# Side-chain edits in a minibinder against a cupin type-2 domain-containing protein

The target is a cupin type-2 domain-containing protein.

Target sequence: MAELIKVGEMQLRFLRTKYDTSGALDMFEVVIPPNSRMPVPHHHRDWEETIYGLEGVITWTVAGKRIEIKPRDDLFIPRGVVHGFVNETQAIAKMLCVLTPGVLGPEFFREMAIAIGGPAPPDPARMGEIMKCHGLIPAPS

Starting binder sequence: MTPEEKYEKYKAYYRKAYAYNQKAMAAGGEDAVMYNYIARYFYDKAIYYLEKAIIELQERANQ

The predicted pose of the binder on its target:
């Protein structure tokens, strides 16, 4: 039984969380329509992130380097390393994300889903507050 | 430019990007391609100012 969370136009499907893995990991899929992106480059204070491409092409920036992730490509992002992503194509893209250890959980995405949506631009102070409270530290890319 | 002024730039560009994104969805198919590229241009500008505003507000809070 998977929780679905829509953040902007992206949809996350949580497969495993810190709650059902005793803090070992969070694992979720992300559906990324054209032009959808992580809006703010950042790094993670308390976890590592592993990405596995499922469909389409997702453009990542990791420590200033541009990397395209295609189906069956993997990417490992150590904590402290600034990153972001965007779907620059005209097709739906999908990826699997695994966060280790499971610290973040779905709570961050639920809060961001409330803060991001509709025609009104999100408030940067609120976005920054939510990010910092959950250990996502905004930083220049 | 202050982070508040960058926030105003962000809002202006976000609204343009959102409008073109809506046009792309309404058009569909090949007609959507141009609207998606225009939306991307404005999203890129919006994100630039959003990033700067967040970082500068964060730095102000740490002082």
């Amino acid at each position: 039984m998977a929780e679905l969370i829509k953040v902007g136009e992206m949809q996350l499907r949580f497969l495993r969380t810190k709650y059902d893995t005793s803090g070992a990991l969070d694992m979720f899929e992300v559906v990324i329509p054209p032009n959808s992106r992580m809006p703010v480059p950042h790094h993670h204070r308390d976890w590592e992130e592993t990405i596995y491409g499922l469909e389409g092409v997702i453009t990542w920036t990791v420590a200033g380097k541009r990397i395209e992730i295609k189906p069956r490509d993997d990417l490992f992002i150590p904590r402290g390393v600034v990153h972001g992503f965007v779907n620059e194509t005209q097709a739906i893209a999908k990826m699997l994300c695994v966060l280790t250890p499971g610290v973040l959980g779905p709570e961050f995405f639920r809060e961001m889903a409330i803060a991001i949506g509709g025609p009104a631009p999100p408030d940067p102070a609120r976005m920054g507050e939510i990010m910092k409270c959950h250990g996502l530290i905004p930083a220049p890319s | 430019m202050t982070p508040e002024e960058k926030y105003e730039k962000y809002k202006a560009y976000y609204r343009k990007a959102y409008a073109y994104n809506q046009k792309a969805m309404a058009a569909g198919g090949e007609d959507a391609v141009m609207y998606n590229y225009i939306a991307r241009y404005f999203y890129d500008k919006a994100i630039y100012y959003l990033e700067k505003a967040i970082i500068e507000l964060q730095e102000r809070a740490n002082q």

Every structure and binding outcome here comes from prediction, and none has been measured.

1. In silico, Y18F should lower affinity relative to the starting design, which remains the baseline. Binder Y18, in helix 1, rests against target loop residues G118 and P119, whereas the mutant cannot be placed reliably. Phenylalanine lacks only the hydroxyl, so that group appears to matter, although no modelled hydrogen bond explains why.

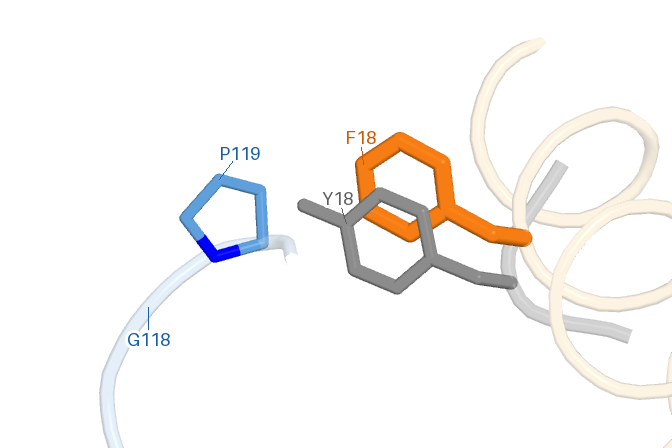
Y18F beside target G118 and P119, with the old side chain gray, the new one orange and target residues blue. Throughout, dashed lines are the polar contacts of just the one model drawn; a bond that most other predictions lack is treated as absent in the text.

2. Y18L pushes predicted binding downward, and the binder keeps Y18. Leucine is hydrophobic but branched and shorter, and the mutant has no dependable pose. Together with the phenylalanine result, this suggests that hydrophobicity alone is not enough beside target G118 and P119.

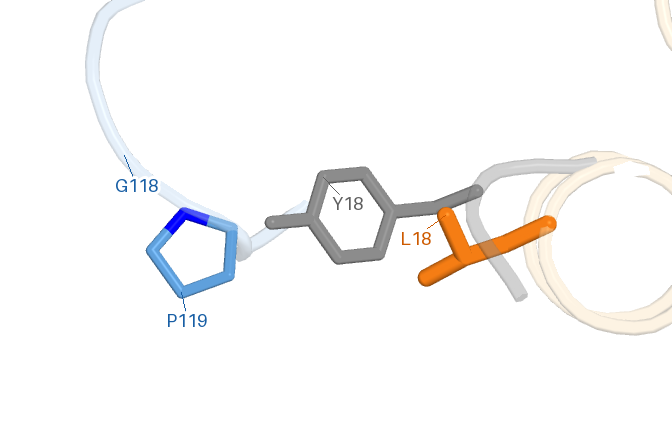
Y18L with target G118 and P119.

3. For the Y14W mutant, the computed verdict is an equivalent binder, so the baseline stands. Binder Y14, in helix 1, hydrogen-bonds to the backbone of target G118 and lies against target A120, P121 and P122. Tryptophan gives up the bond but extends the packing to target P119, while binder A53 and L57 lose touch with target P124 and A125. Both rings suit a proline-rich surface, and the gains and losses plausibly cancel.

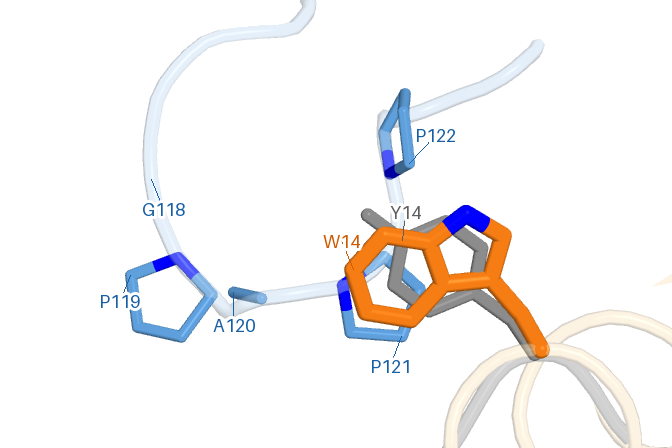
Y14W along target residues G118 to P122.

4. In silico, R15I, Y18E and L57K together should lower affinity, and none is kept. In the baseline, binder R15 touches target P121, binder Y18 covers target G118 and P119, and binder L57, in helix 2, meets target A125. The mutant yields no trustworthy complex. New charges may suit these nonpolar patches poorly, but no single edit can be blamed.

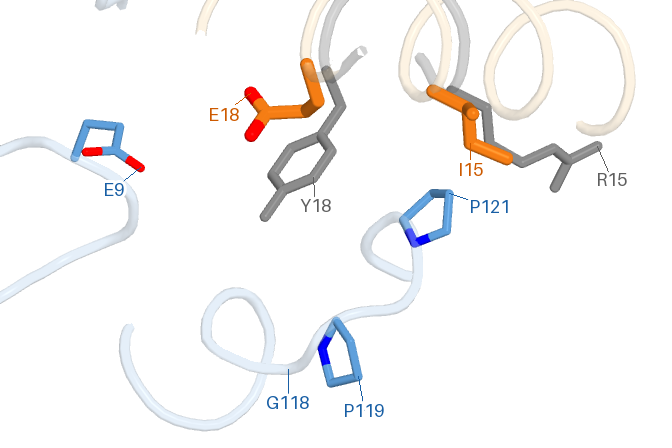
R15I and Y18E with target E9, G118, P119 and P121.

5. I47F pushes predicted binding upward and enters the baseline. At this helix 2 position, both side chains lie against target R37 and P39. A flat ring may fit the arginine and proline surfaces better than branched isoleucine does. The gain comes even though binder Y14 loses its hydrogen bond to target G118.

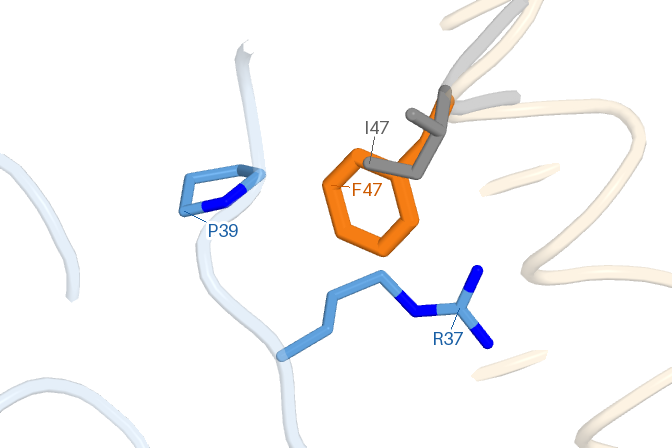
I47F with target R37 and P39.

6. For D44W, the predicted verdict is a severely impaired binder, and the edit is dropped. Binder D44, in helix 2, forms a salt bridge with target R37. With tryptophan there, no binding arrangement is predicted with confidence. The missing charge is a likely cause, though added bulk could contribute.

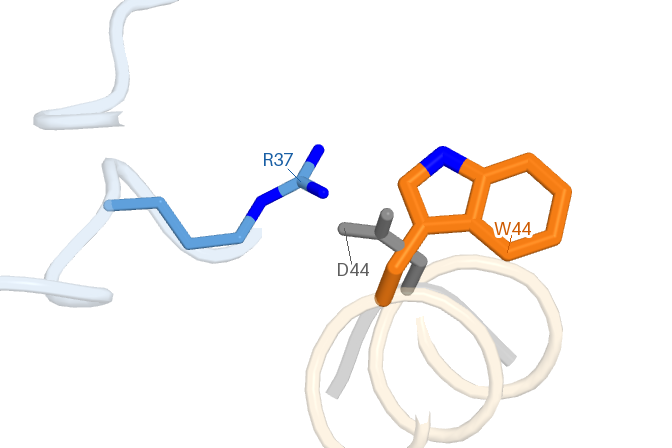
D44W with target R37.

7. In silico, Y43Q should lower affinity sharply, so the baseline is unchanged. Binder Y43, in helix 2, leans on target N35, while the mutant's placement is uncertain. Removing the broad ring may cost packing that this baseline relies on, but without a reliable structure that remains an inference.

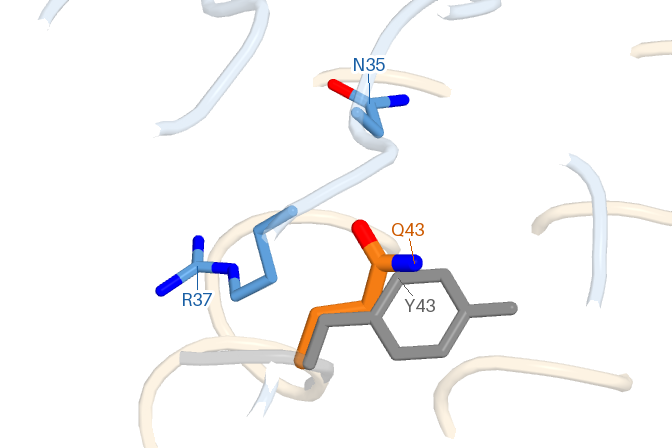
Y43Q with target N35 and R37.

8. Y37K moves computed binding upward and is carried forward alongside I47F. Binder position 37 lies in helix 2 at the edge of the interface, where tyrosine and lysine alike only graze target Q90. Lysine is generally comfortable in solvent, but the contacts do not explain the improvement.

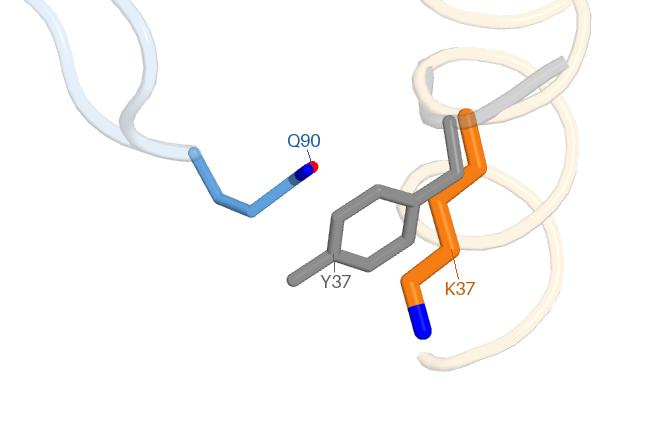
Binder edit Y37K with target Q90.

9. For E51A, the modelled verdict is an equivalent binder, and the edit is not adopted. Binder E51, in helix 2, rests on target P41, whereas alanine scarcely reaches target P39, V40 and P41. Elsewhere, binder Y7 leaves target D123, settles against target P122 and hydrogen-bonds to the target backbone at P121 and P122. Binder Y10 loses its contact with target P121 and its bond to target P122. These shifts may offset one another, and the glutamate seems dispensable.

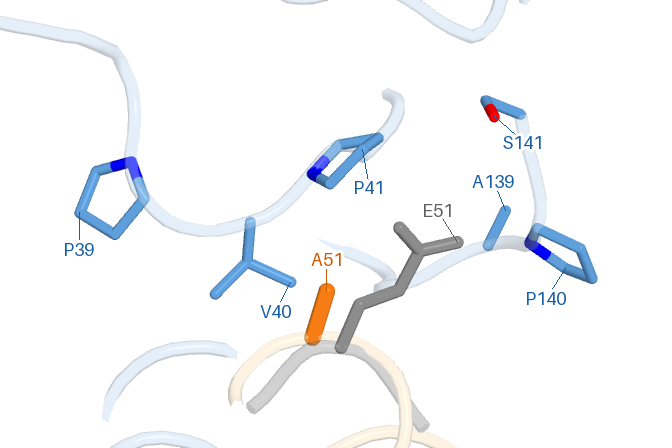
E51A with target P39 to P41 and A139 to S141.

10. In silico, Y10E should lower affinity greatly, and Y10 stays. This helix 1 tyrosine sits against target P121, P122 and P124 and hydrogen-bonds to the backbone of P122. The mutant has no reliable pose. Glutamate offers neither a ring nor a hydroxyl donor, and its charge is probably costly among prolines.

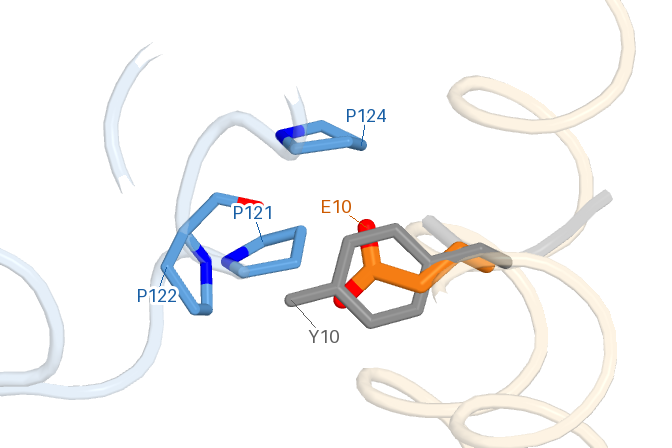
Y10E laid onto the earlier design's pose, with target P121, P122 and P124.

11. R40S pushes predicted binding downward and is set aside. Binder R40, in helix 2, lies against target E88 and hydrogen-bonds to its backbone. Serine only brushes target N35 and R37, and binder Y18 also loses contact with target G118. The short side chain apparently cannot span the gap to target E88.

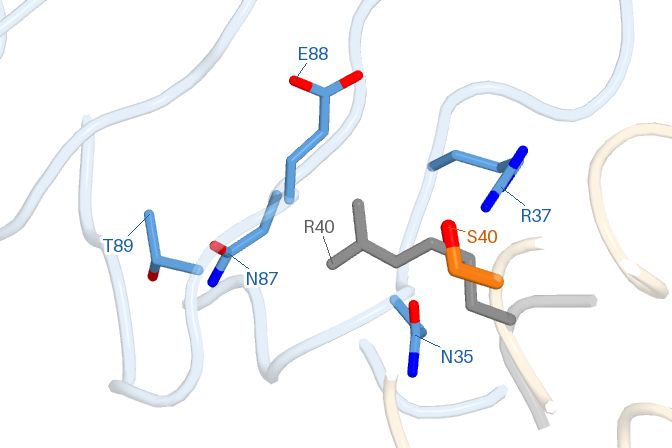
R40S with target N35, R37, N87, E88 and T89.

12. For E51P, the computed verdict is a greatly improved binder, which becomes the baseline. Glutamate touches target P41, while proline fits against both V40 and P41 of that loop. Binder Y14 regains its bond to target G118, and binder L57 reaches target P124. Against this, binder R40 comes near the like charge of target R37, and binder Y7 and Y10 lose packing against target D123 and P122, respectively. Since alanine makes little difference, charge removal alone is an unlikely explanation. Proline usually disturbs a helix, but here its compact ring may suit the nonpolar loop or adjust how helix 2 sits.

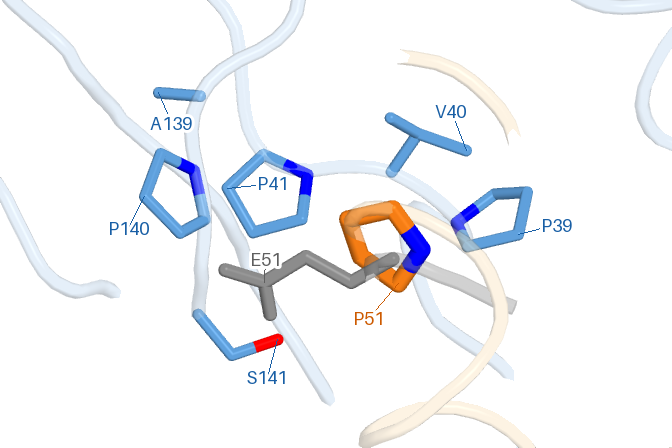
E51P with target P39 to P41 and A139 to S141.

13. In silico, R40D should lower affinity steeply, so R40 is retained. In the current baseline, this binder arginine contacts target N35 and forms a salt bridge with target E88, despite lying near target R37. The mutant gives no convincing complex. Aspartate is short, like serine, and probably adds repulsion from target E88, which would fit the larger loss.

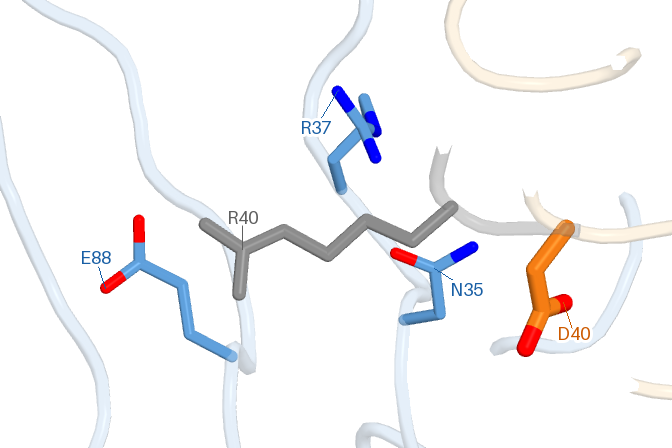
R40D with target N35, R37 and E88.

14. D44S drives expected binding far downward and is discarded. Serine cannot reproduce the salt bridge from binder D44 to target R37, and the binder's position becomes uncertain. Small and large neutral replacements both fare badly, which points to the negative charge as the important feature.

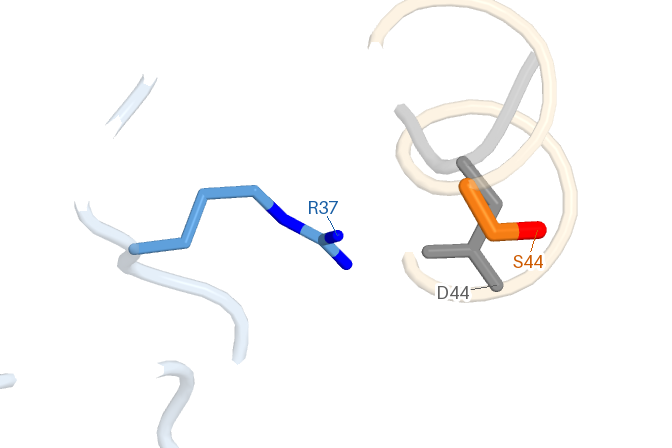
D44S with target R37.

15. For Y43H, the predicted verdict is a severely impaired binder, and the baseline holds. Binder Y43 rests against target N35, but the histidine mutant cannot be positioned with confidence. A smaller, more polar ring apparently does not stand in for tyrosine in this sequence.

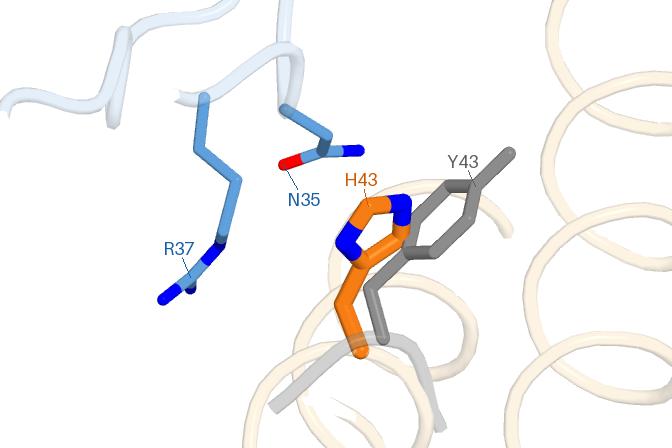
Y43H with target N35 and R37.

16. In silico, A53E should leave affinity about the same, and it is not carried forward. Alanine and glutamate at this helix 2 position both touch target P124. Glutamate may make the contact with its nonpolar stem while leaving its charge in solvent.

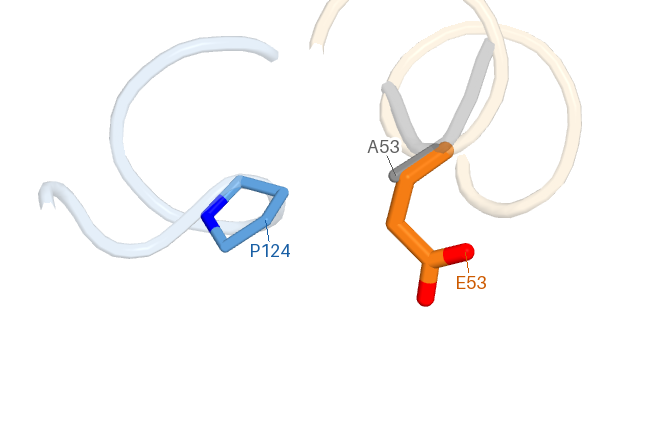
A53E with target P124.

17. I54W pushes modelled binding far downward, and I54 remains. This helix 2 isoleucine nestles among target V40, P124 and P138. Tryptophan keeps those partners, adds target G128 and hydrogen-bonds to the backbone of target P124. However, binder Y10 loses target P124, binder L50 loses target V40, and binder Y14 loses its bond to target G118. The large ring seems to act as a wedge, gaining local contacts at the expense of the wider fit.

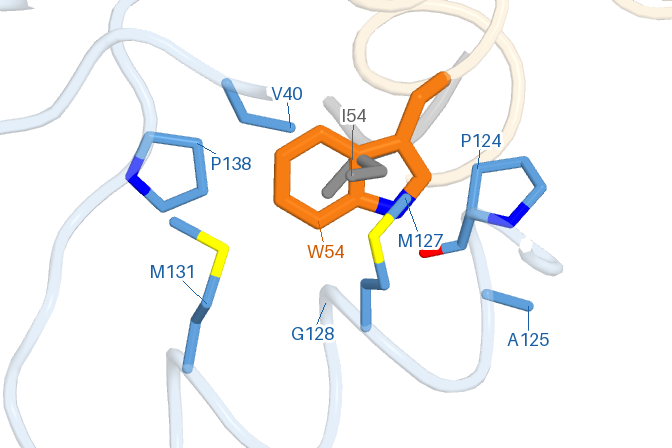
I54W with target V40, P124, G128, P138 and nearby residues.

18. For M25K, Y43Q and A53V together, the computed verdict is an improved binder, and all three join the baseline. In helix 1, binder M25 merely touches target E9, whereas lysine forms a salt bridge with it. Binder Q43 replaces tyrosine's packing against target N35 with a hydrogen bond to that residue's backbone, and both touches and hydrogen-bonds to target R37. Binder V53 keeps alanine's contact with target P124, while binder Y14 loses its bond to target G118. The new polar pairings are plausible contributors, but no edit can take the credit individually. Y43Q alone is strongly unfavorable in mutant 7, so its effect appears to depend on its companion edits or on the intervening Y37K and E51P.

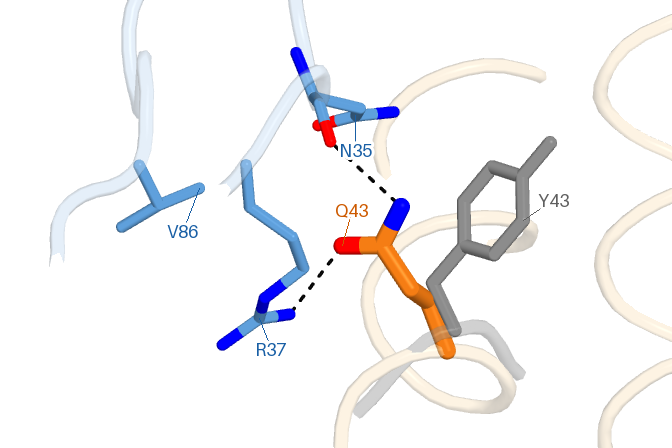
Y43Q with target N35, R37 and V86.

19. In silico, N36A should not appreciably alter affinity, so the baseline keeps N36. This helix 2 residue hydrogen-bonds to target N35 through its backbone and to target Q90 through its side chain. Alanine preserves only the backbone bond. Binder V33 also loses target Q90, while binder N21 gains a hydrogen bond to target N35, which may compensate.

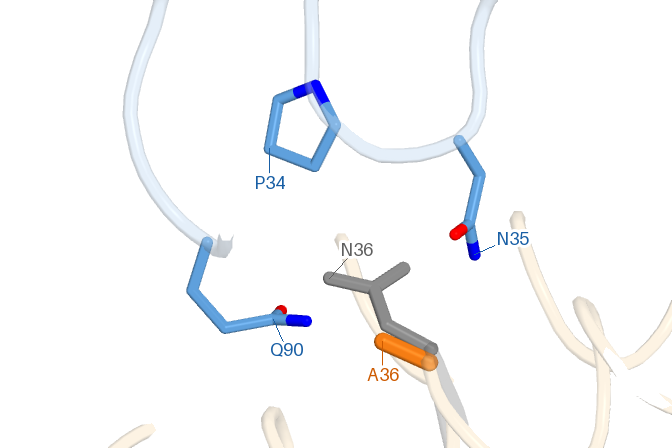
N36A with target P34, N35 and Q90.

The best design overall is mutant 18, which carries M25K, Y37K, Y43Q, I47F, E51P and A53V. It is predicted to bind far better than the starting design, and its interface is modelled with confidence.

Final binder sequence: MTPEEKYEKYKAYYRKAYAYNQKAKAAGGEDAVMYNKIARYFQDKAFYYLPKVIIELQERANQ

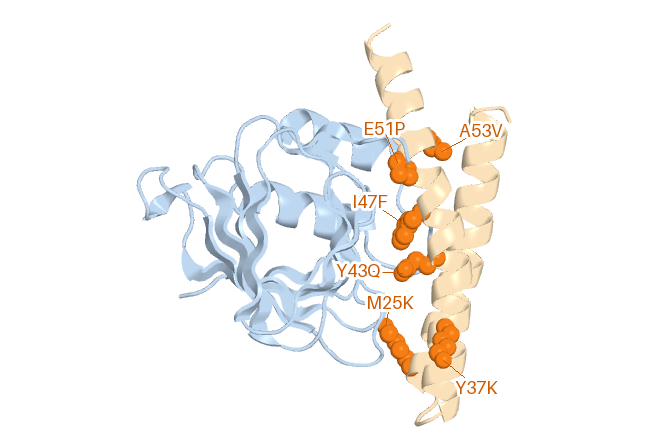
The whole final complex, with the target pale blue, the binder pale orange and side chains that differ from the start shown as orange spheres.

Along the target's proline-rich stretch from G118 to P124, the predictions favor aromatic side chains from binder helix 1. Tyrosine is preferred over the replacements tried at binder positions 10 and 18, while position 14 accepts tyrosine or tryptophan. On helix 2, they favor closely fitted nonpolar residues: phenylalanine at 47 against target R37 and P39, proline at 51 against target V40 and P41, and isoleucine at 54 among target V40, P124 and P138.

At the polar part of the site, the predictions favor complementary charges, with binder D44 facing target R37 and the long binder R40 reaching target E88. Binder K25, opposite target E9, and Q43, beside target N35 and R37, are supported only as a set with V53. Lysine is favored at binder position 37 for reasons the contacts leave open, and positions 36 and 53 show some tolerance. The changes to avoid, by these predictions, are neutralizing binder position 44, placing a short or acidic residue at 40, putting glutamate at 10, crowding 54 with a bulky ring, and replacing Y43 on its own.